Substitutions in an antibody Fv against a DUF551 domain-containing protein

The surface this antibody Fv covers on its target, a DUF551 domain-containing protein, is a patch of strands and adjoining loops where aromatic side chains lie among acidic and polar ones.

Target: MSEWISLKKERPGDEHDGRYLIIYTWSSARLNFIVEADIWLGSQFEFWGDKVSHWMLLPEPPDA

Starting Fv: VH: QVQLVQSGAEVKKPGSSVKVSCKASGGYYLLFVISWVRQAPGQGLEYLGWISMLNGETKYNEKFKGRVTITADKSTSTAYMELSSLRSEDTAVYYCARSFLFHDGKFSSLYWGQGTMVTVSS VL: DVVMTQSPLSLPVTLGQPASISCRSSQSLLDDDGITLLYWFQQRPGQSPRRLIYKVSNRYSGVPDRFSGSGSGTDFTLKISRVEAEDVGVYYCMQGLQGPLTFGQGTKLEIK

The predicted pose of the binder on its target:
């Protein structure tokens, strides 16, 4: 089971560098929190940067 | 860490077609698009189009829409770009590059393949 | 289409001196969430482009801190504080705000 991991408690490990993770972040355009995929670059997420509060592992894609 | 490996160099005659492959490995490839960009000798970068590895949706640069076809095979994590009716000015290095297409139609940066030289000559 | 315009197109620089490359977009690259989708690439001779800078000013891992990016809206700058021999190549800006992806014409940096 995937659970949200707070970035304040645990950052993604080096094995996730350059990989997509599921993120939880505030979107001022939507005036709400959103769930999206973003690329972990080792220090921050590429699109949302340090706006991200939580992350979790990307599930395996559904079988065809 | 997603790696992109492109097929080898090609020499083609005018009027023929070329199909370049781009295999993605080492990642969760379904969340990204593969963009195709070319570079003629001594020239800048010219965008051709992209394909979503998730659903196969494509978008083309209108300049090339009648001649370029971009496809994907999800089972092999491979994207293809085919350019038809080749002319000498199509001589270029053809790159694939991966990016993530965010929900609002915005793109992450490009992670580039090694390039495929296509030479069109008589 | 968003037009990206670089200047200069050719930039001869003395080793150890600074270099500055301008990129201008035909429309603002700032999105509704306050994120500016401007990227820089370096293409060394005979190589594919490599990522340098994302979102105006953020360096990718392995990019020396002598590279810095700045700007907002429609006007952007890539700076190299002290040019080294390995910096020879062509530099491109790219916008990620909307398709089709578009690039500046490239700036060829050479050592004089």
């Amino acid at each position: 089971m995937s659970e949200w991991i707070s970035l304040k408690k645990e950052r993604p490990g080096d094995e996730h560098d350059g990989r997509y993770l599921i993120i939880y972040t505030w979107s001022s355009a939507r005036l709400n929190f959103i769930v999206e995929a973003d690329i972990w670059l080792g220090s921050q997420f590429e699109f949302w940067g340090d706006k991200v509060s939580h992350w979790m592992l990307l599930p395996e894609p559904p079988d065809a | 860490q997603v790696q992109l490996v492109q097929s080898g160099a090609e020499v083609k005659k005018p009027g023929s077609s070329v199909k370049v492959s781009c295999k993605a490995s080492g990642g969760y490839y379904l969340l990204f698009v593969i963009s195709w960009v070319r570079q003629a000798p001594g020239q800048g970068l010219e965008y051709l189009g992209w394909i979503s590895m998730l659903n196969g949706e494509t978008k083309y640069n209108e300049k090339f829409k009648g001649r370029v076809t971009i496809t994907a095979d999800k089972s092999t994590s491979t994207a293809y770009m085919e350019l038809s009716s080749l002319r000498s000015e199509d001589t270029a290095v053809y790159y694939c590059a991966r990016s993530f297409l965010f929900h609002d139609g915005k793109f992450s940066s490009l992670y580039w393949g090694q390039g495929t030289m296509v030479t069109v000559s008589s | 289409d968003v037009v990206m315009t670089q200047s200069p197109l050719s930039l001869p620089v003395t080793l150890g001196q600074p270099a500055s490359i301008s990129c201008r977009s035909s429309q603002s690259l700032l999105d509704d969430d306050g994120i500016t989708l401007l990227y820089w690439f370096q293409q060394r001779p005979g190589q594919s482009p490599r990522r340098l800078i994302y979102k105006v000013s953020n360096r990718y891992s392995g990019v020396p801190d002598r590279f810095s990016g700045s700007g907002s809206g429609t006007d952007f700058t890539l700076k190299i504080s002290r040019v080294e021999a390995e910096d020879v190549g062509v530099y491109y800006c790219m916008q990620g705000l909307q398709g089709p992806l578009t690039f500046g014409q490239g700036t060829k940096l050479e050592i004089k």

Binder residues are labelled heavy or light and numbered sequentially along each chain; residues without a chain label are the target's. Initially, heavy CDR-H1 lies against Y20 and L58, CDR-H3 reaches from Y20 to F47, and the light chain covers the loops around S27 and F47. All structures and outcomes here are computed predictions, untested by experiment. Each round alters the parent, the best design so far.

Round 1 makes heavy F100L in CDR-H3, where phenylalanine touches Y20 and A37. Against the parent, the variant wins on predicted affinity and replaces it. Leucine keeps only Y20, which heavy V2 now touches and heavy R98 hydrogen-bonds. The smaller side chain may let its neighbours settle closer.

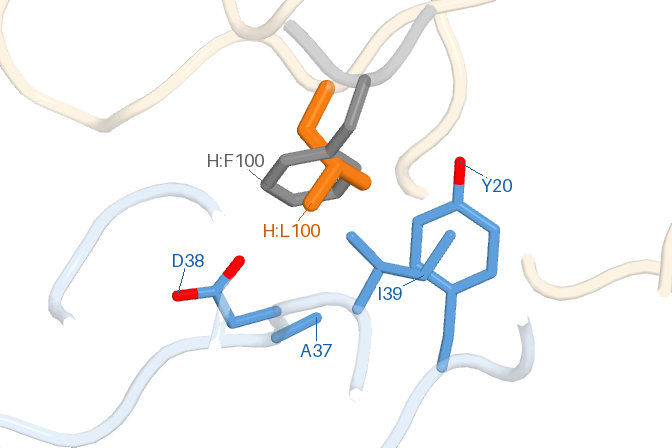
Heavy F100L near target Y20, A37, D38 and I39, with the old side chain gray, the new orange and target residues blue. In every panel, a dashed line is a polar contact in that particular model; the discussion ignores those that don't recur across predictions.

Round 2 tries light Y54R, at a framework tyrosine that lies against L41, Q44 and E46 and hydrogen-bonds to Q44. With arginine in place, the target is predicted to be engaged worse than by the parent. Arginine bonds to Q44 and the E46 backbone, but light N58 and light K55 lose their respective bonds there, suggesting that it displaces existing partners.

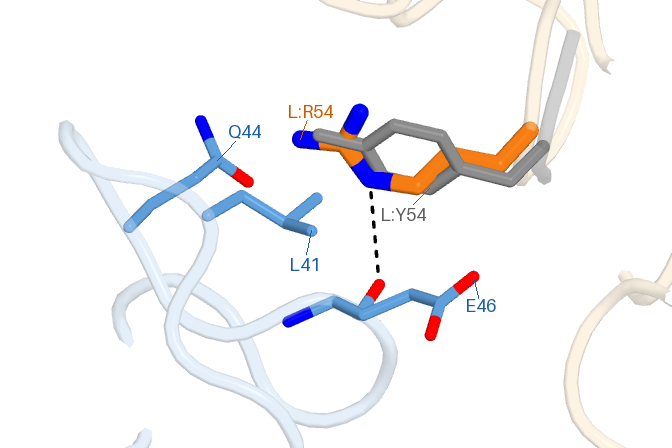
Light Y54R near target L41, Q44 and E46.

Round 3 makes heavy Y29L/F32I in CDR-H1, where the tyrosine has no stable contact and the phenylalanine touches Y20. With the parent as baseline, the pair lowers computed affinity. Isoleucine retains Y20, but heavy V2 loses it and heavy Y111 loses I39 and E46. Either ring may help position its neighbours.

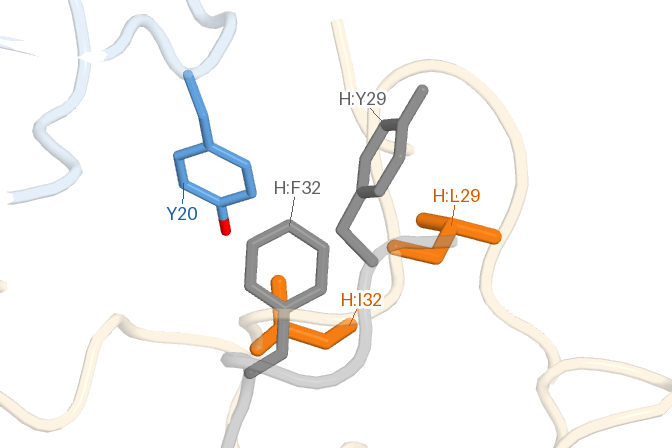
Heavy Y29L/F32I near target Y20, with the old binder laid onto the new pose.

Round 4 combines heavy K106R in CDR-H3 with light I35L in CDR-L1. Both old residues touch F47, and the isoleucine also meets W48 and K51. Predicted binding is stronger than the parent's, and both substitutions carry forward. Both positions keep F47, leucine gives up W48, and heavy H103 regains contact with R30. Arginine's flat, charged end may suit the aromatic ring, though this round cannot apportion credit.

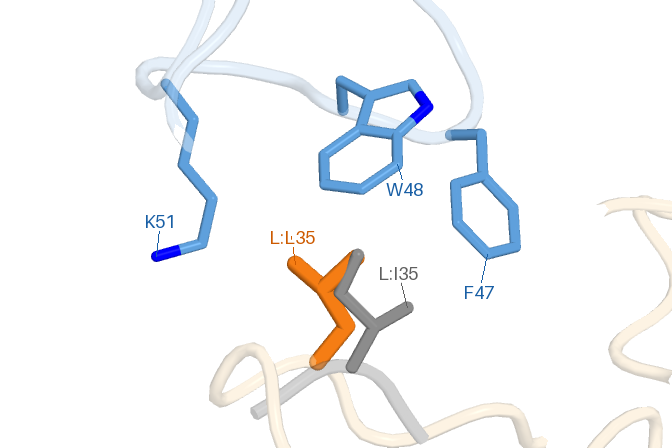
Light I35L near target F47, W48 and K51.

Round 5 makes heavy Y28W in CDR-H1, where tyrosine lies along L58 to P61 and bonds to the P59 and E60 backbones. Taken alone, the variant is expected to bind about as tightly as the parent, which stays. Tryptophan keeps most of those contacts, so either ring seems adequate.

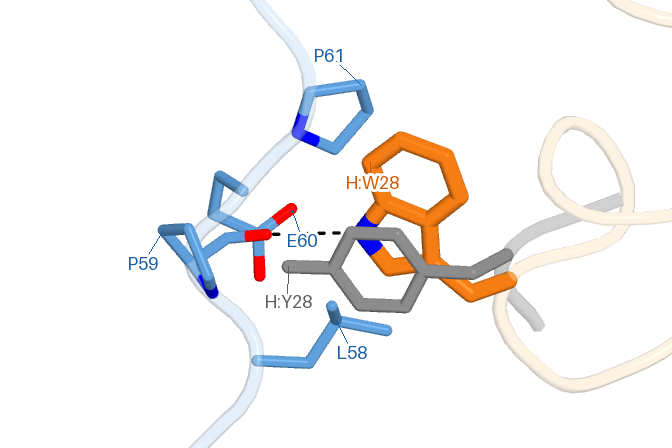
Heavy Y28W near target L58, P59, E60 and P61.

Round 6 pairs heavy S108F with light D32K. The serine grazes E46 and F47, while the aspartate rests on A29, bonded backbone to backbone. The pair makes the modelled Fv bind worse. Phenylalanine presses against E46 and F47 and lysine keeps A29, but heavy Y28 and heavy L31 lose contacts. Added bulk or reversed charge may shift the fit.

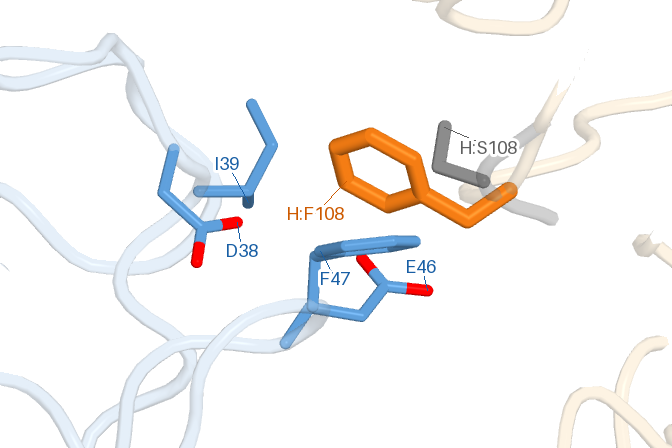
Heavy S108F near target D38, I39, E46 and F47.

Round 7 combines heavy L100F with light L35R. The heavy leucine touches Y20, the light one F47 and K51. Against the parent, this variant loses heavily on predicted affinity. Phenylalanine regains A37, arginine trades K51 for W48, and heavy L31 loses Y20 and A37. Undoing round 1 probably costs something, and arginine may repel K51.

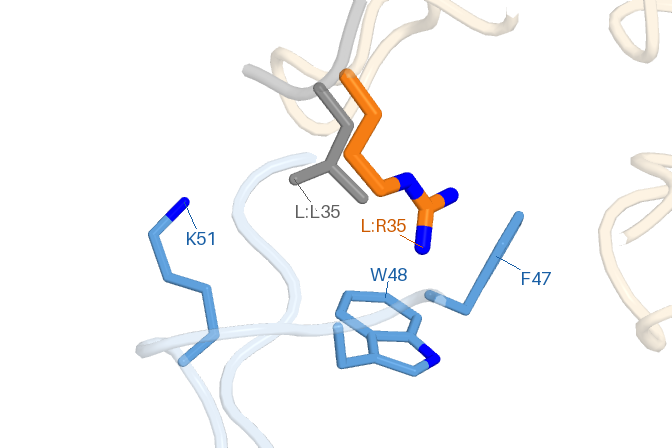
Light L35R near target F47, W48 and K51.

Round 8 makes heavy R106H and light L37A, replacing residues that both rest against F47. With these in place, modelled engagement is far worse than the parent's. Histidine still meets F47, but alanine hardly reaches it, and light K55 loses its E46 backbone bond. Poorer enclosure of the ring, lost positive charge or both may be responsible.

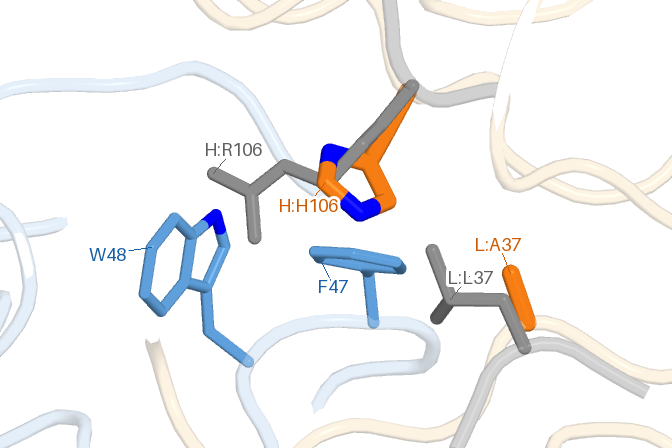
Heavy R106H and light L37A near target F47 and W48.

Round 9 tries light Y39K in CDR-L1, where tyrosine just brushes F47. Relative to the parent, it lowers predicted affinity. Lysine makes no lasting contact, and the contacts alone do not explain the drop.

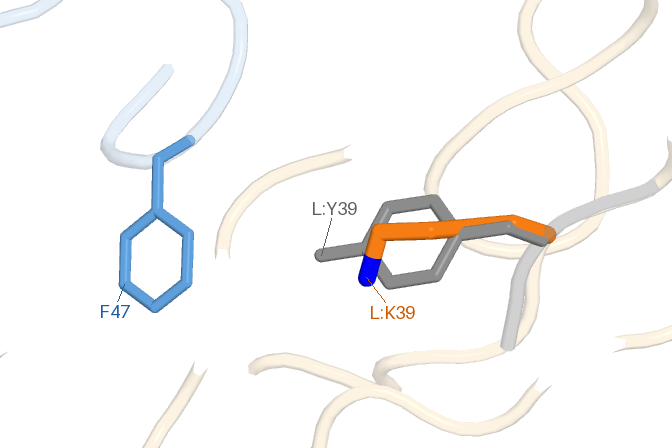
Light Y39K near target F47.

Round 10 joins heavy F32L to light K55N in CDR-L2. The phenylalanine touches Y20; the lysine lies against F47 and bonds to the E46 and F47 backbones. Computed binding is far weaker than the parent's. Leucine keeps Y20, while asparagine retains only the F47 backbone bond. It may lack the reach and charge this loop needs, though the lost heavy-chain ring could also matter.

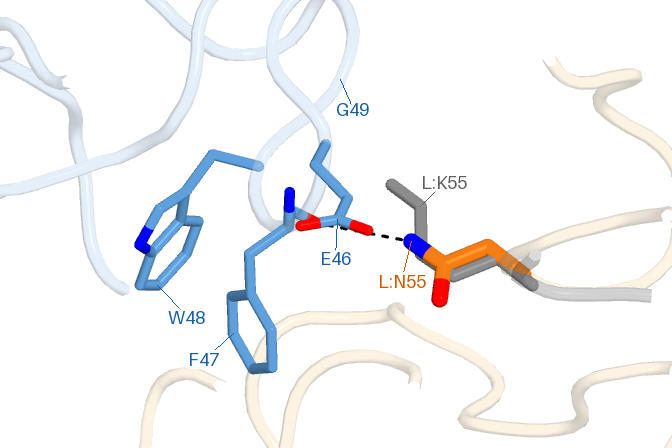
Light K55N near target E46, F47, W48 and G49.

Round 11 makes heavy L31I in CDR-H1 and light G34Y in CDR-L1. The leucine touches Y20, A37 and L58; the glycine has no stable contact. This variant is expected to bind more tightly than the parent and succeeds it. Tyrosine reaches S28, isoleucine gives up A37, and heavy L100 gains A37 and D38, although heavy Y28 loses contacts. Either the added surface or the repacking could explain the gain.

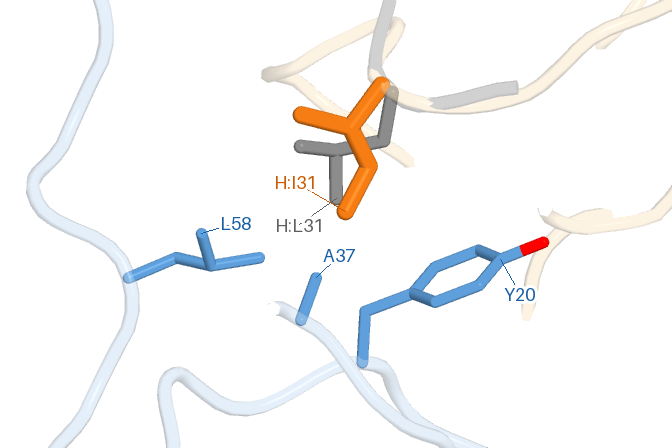
Heavy L31I near target Y20, A37 and L58.

Round 12 pairs heavy S109R, at a CDR-H3 serine grazing E46, with light K55T, at the lysine holding the E46 and F47 backbones. Together they make the Fv bind far worse in prediction. Its placement is too uncertain to read contacts. Threonine may be too short to replace lysine, or arginine too bulky to replace serine.

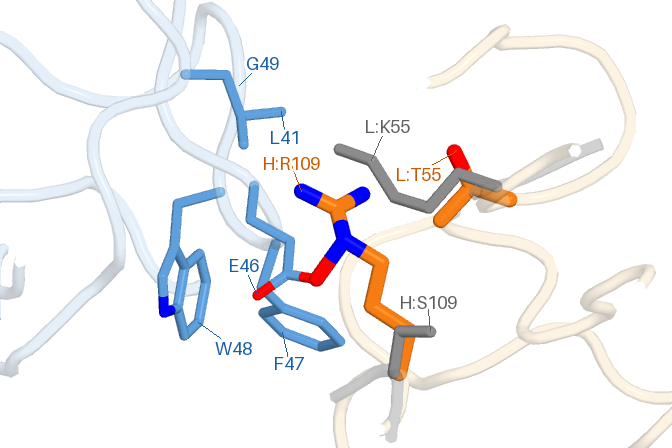
Light K55T and heavy S109R near target L41, E46, F47, W48 and G49.

Round 13 makes heavy Y29F and light Y34Q, whose tyrosines now touch P61 and S28 respectively. Against the parent, the variant loses on computed affinity. Phenylalanine lets go of P61, and glutamine only skims S28 and K51. Either tyrosine may help secure an edge of the interface.

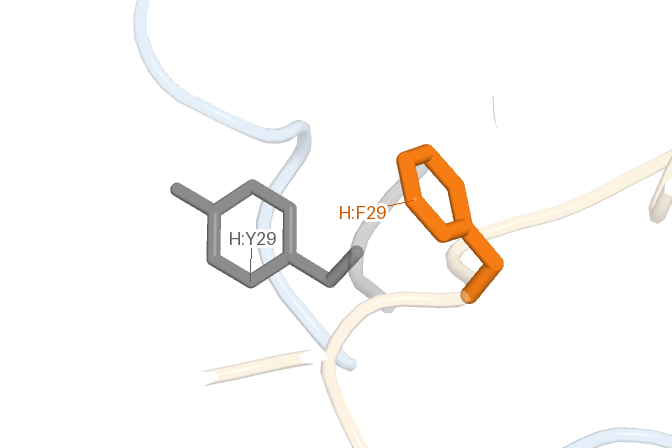
Heavy Y29F, with the old binder laid onto the new pose.

Round 14 tries light D32M, at the CDR-L1 aspartate against A29. With methionine in place, the target is predicted to be engaged about as well as by the parent, which stays. Methionine touches A29 without the backbone bond, suggesting that neither this bond nor the negative charge is essential.

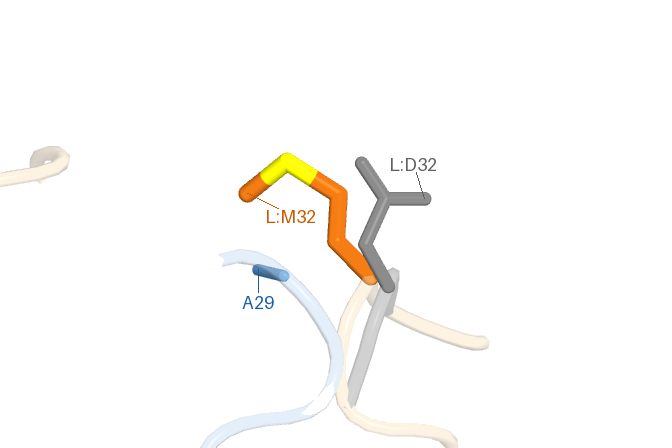
Light D32M near target A29.

Round 15 combines heavy L100F with light Y54K. The leucine touches Y20, A37 and D38, and the tyrosine L41, Q44 and E46. With the parent as baseline, the pair sharply lowers predicted affinity. No reliable placement emerges, so contacts cannot explain it, but rounds 1 and 2 suggest that both substitutions could hurt.

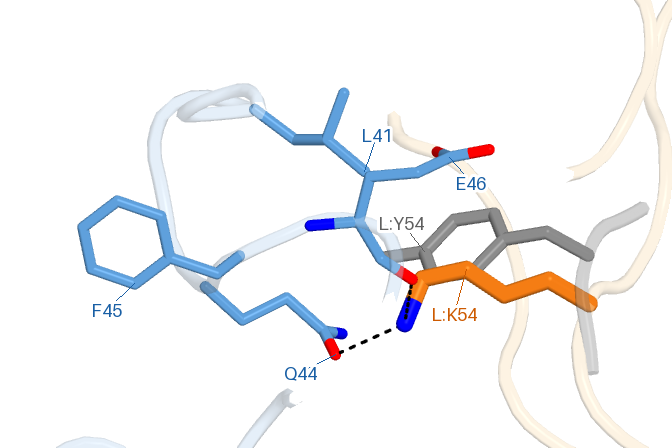
Light Y54K near target L41, Q44, F45 and E46.

Round 16 makes heavy I31A/Y111Q. The isoleucine touches Y20 and L58; the CDR-H3 tyrosine lies against I39 and E46, hydrogen-bonding to the latter. Modelled binding is far weaker than the parent's. Alanine holds no contact and glutamine merely brushes Y20. Heavy L30 gains Y20 and A37, apparently too little to replace the lost packing.

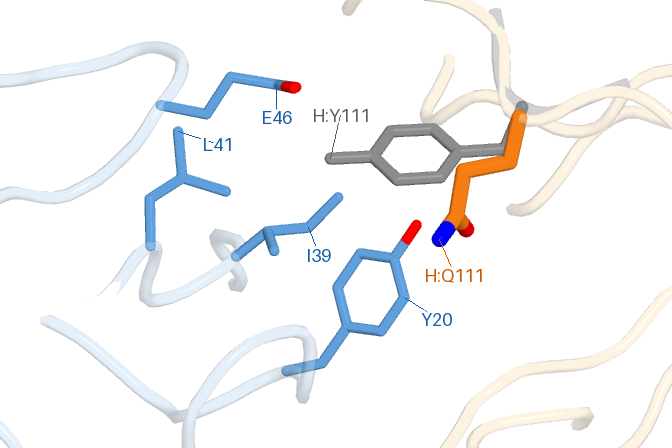
Heavy Y111Q near target Y20, I39, L41 and E46.

Round 17 tries light L35I, where leucine touches F47 and K51. Taken alone, this reversion is expected to bind about as tightly as the parent, which stays. Isoleucine adds W48 without evident benefit, hinting that round 4 owes its gain mainly to heavy K106R.

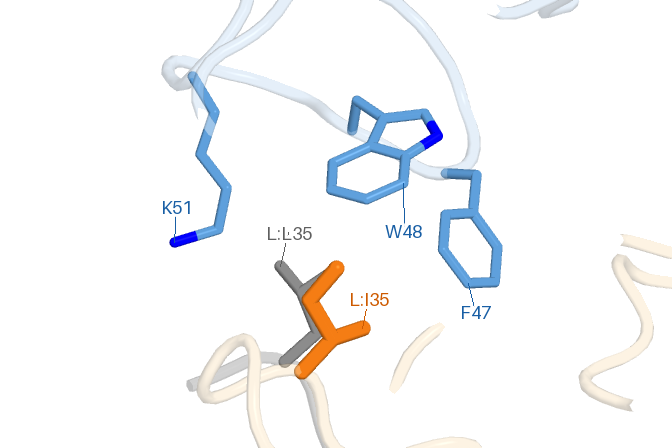
Light L35I near target F47, W48 and K51.

Round 18 makes heavy R106M, at the arginine against F47. It makes the modelled Fv bind worse than the parent. Methionine still touches F47, while light L35 gains W48 and light D32 loses its A29 bond. Since lysine also seems inferior here, arginine's combination of flat shape and charge may be what suits the ring.

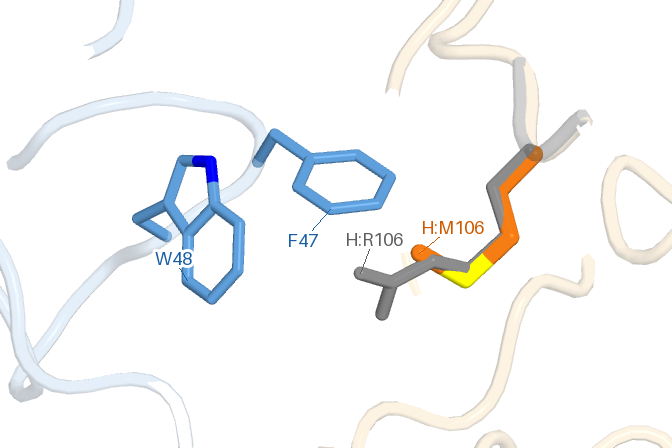
Heavy R106M near target F47 and W48.

The best design is the round 11 variant, carrying heavy L31I/F100L/K106R and light G34Y/I35L. It is predicted to bind far better than the start, through a confidently modelled interface.

Final Fv: VH: QVQLVQSGAEVKKPGSSVKVSCKASGGYYLIFVISWVRQAPGQGLEYLGWISMLNGETKYNEKFKGRVTITADKSTSTAYMELSSLRSEDTAVYYCARSLLFHDGRFSSLYWGQGTMVTVSS VL: DVVMTQSPLSLPVTLGQPASISCRSSQSLLDDDYLTLLYWFQQRPGQSPRRLIYKVSNRYSGVPDRFSGSGSGTDFTLKISRVEAEDVGVYYCMQGLQGPLTFGQGTKLEIK

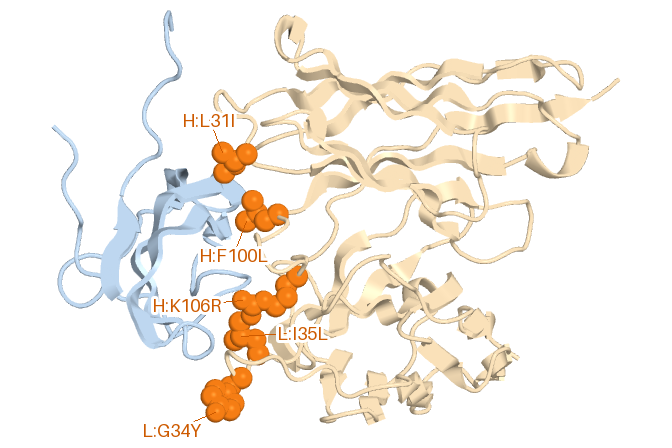
The final complex, with the target pale blue, the binder pale orange and side chains that differ from the start as orange spheres.

The predictions favor a binder that encloses target Y20 and F47 and hydrogen-bonds to the loop around E46. Near Y20, they prefer leucine to phenylalanine at heavy 100, alongside a branched hydrophobic residue at heavy 31 and phenylalanine at heavy 32. Around F47, they favor heavy R106, light L37, light Y39 and either leucine or isoleucine at light 35. Light Y54, light K55 and heavy Y111 supply packing and hydrogen bonds from Q44 to F47, while tyrosines at heavy 29 and light 34 cover the edges. Several of these preferences rest only on paired substitutions.

Heavy 28 tolerates tryptophan and light 32 methionine. The predictions argue against trimming the central side chains, crowding the serines at heavy 108 and 109, or replacing light Y39 or light Y54 with positive residues, even with acidic E46 nearby.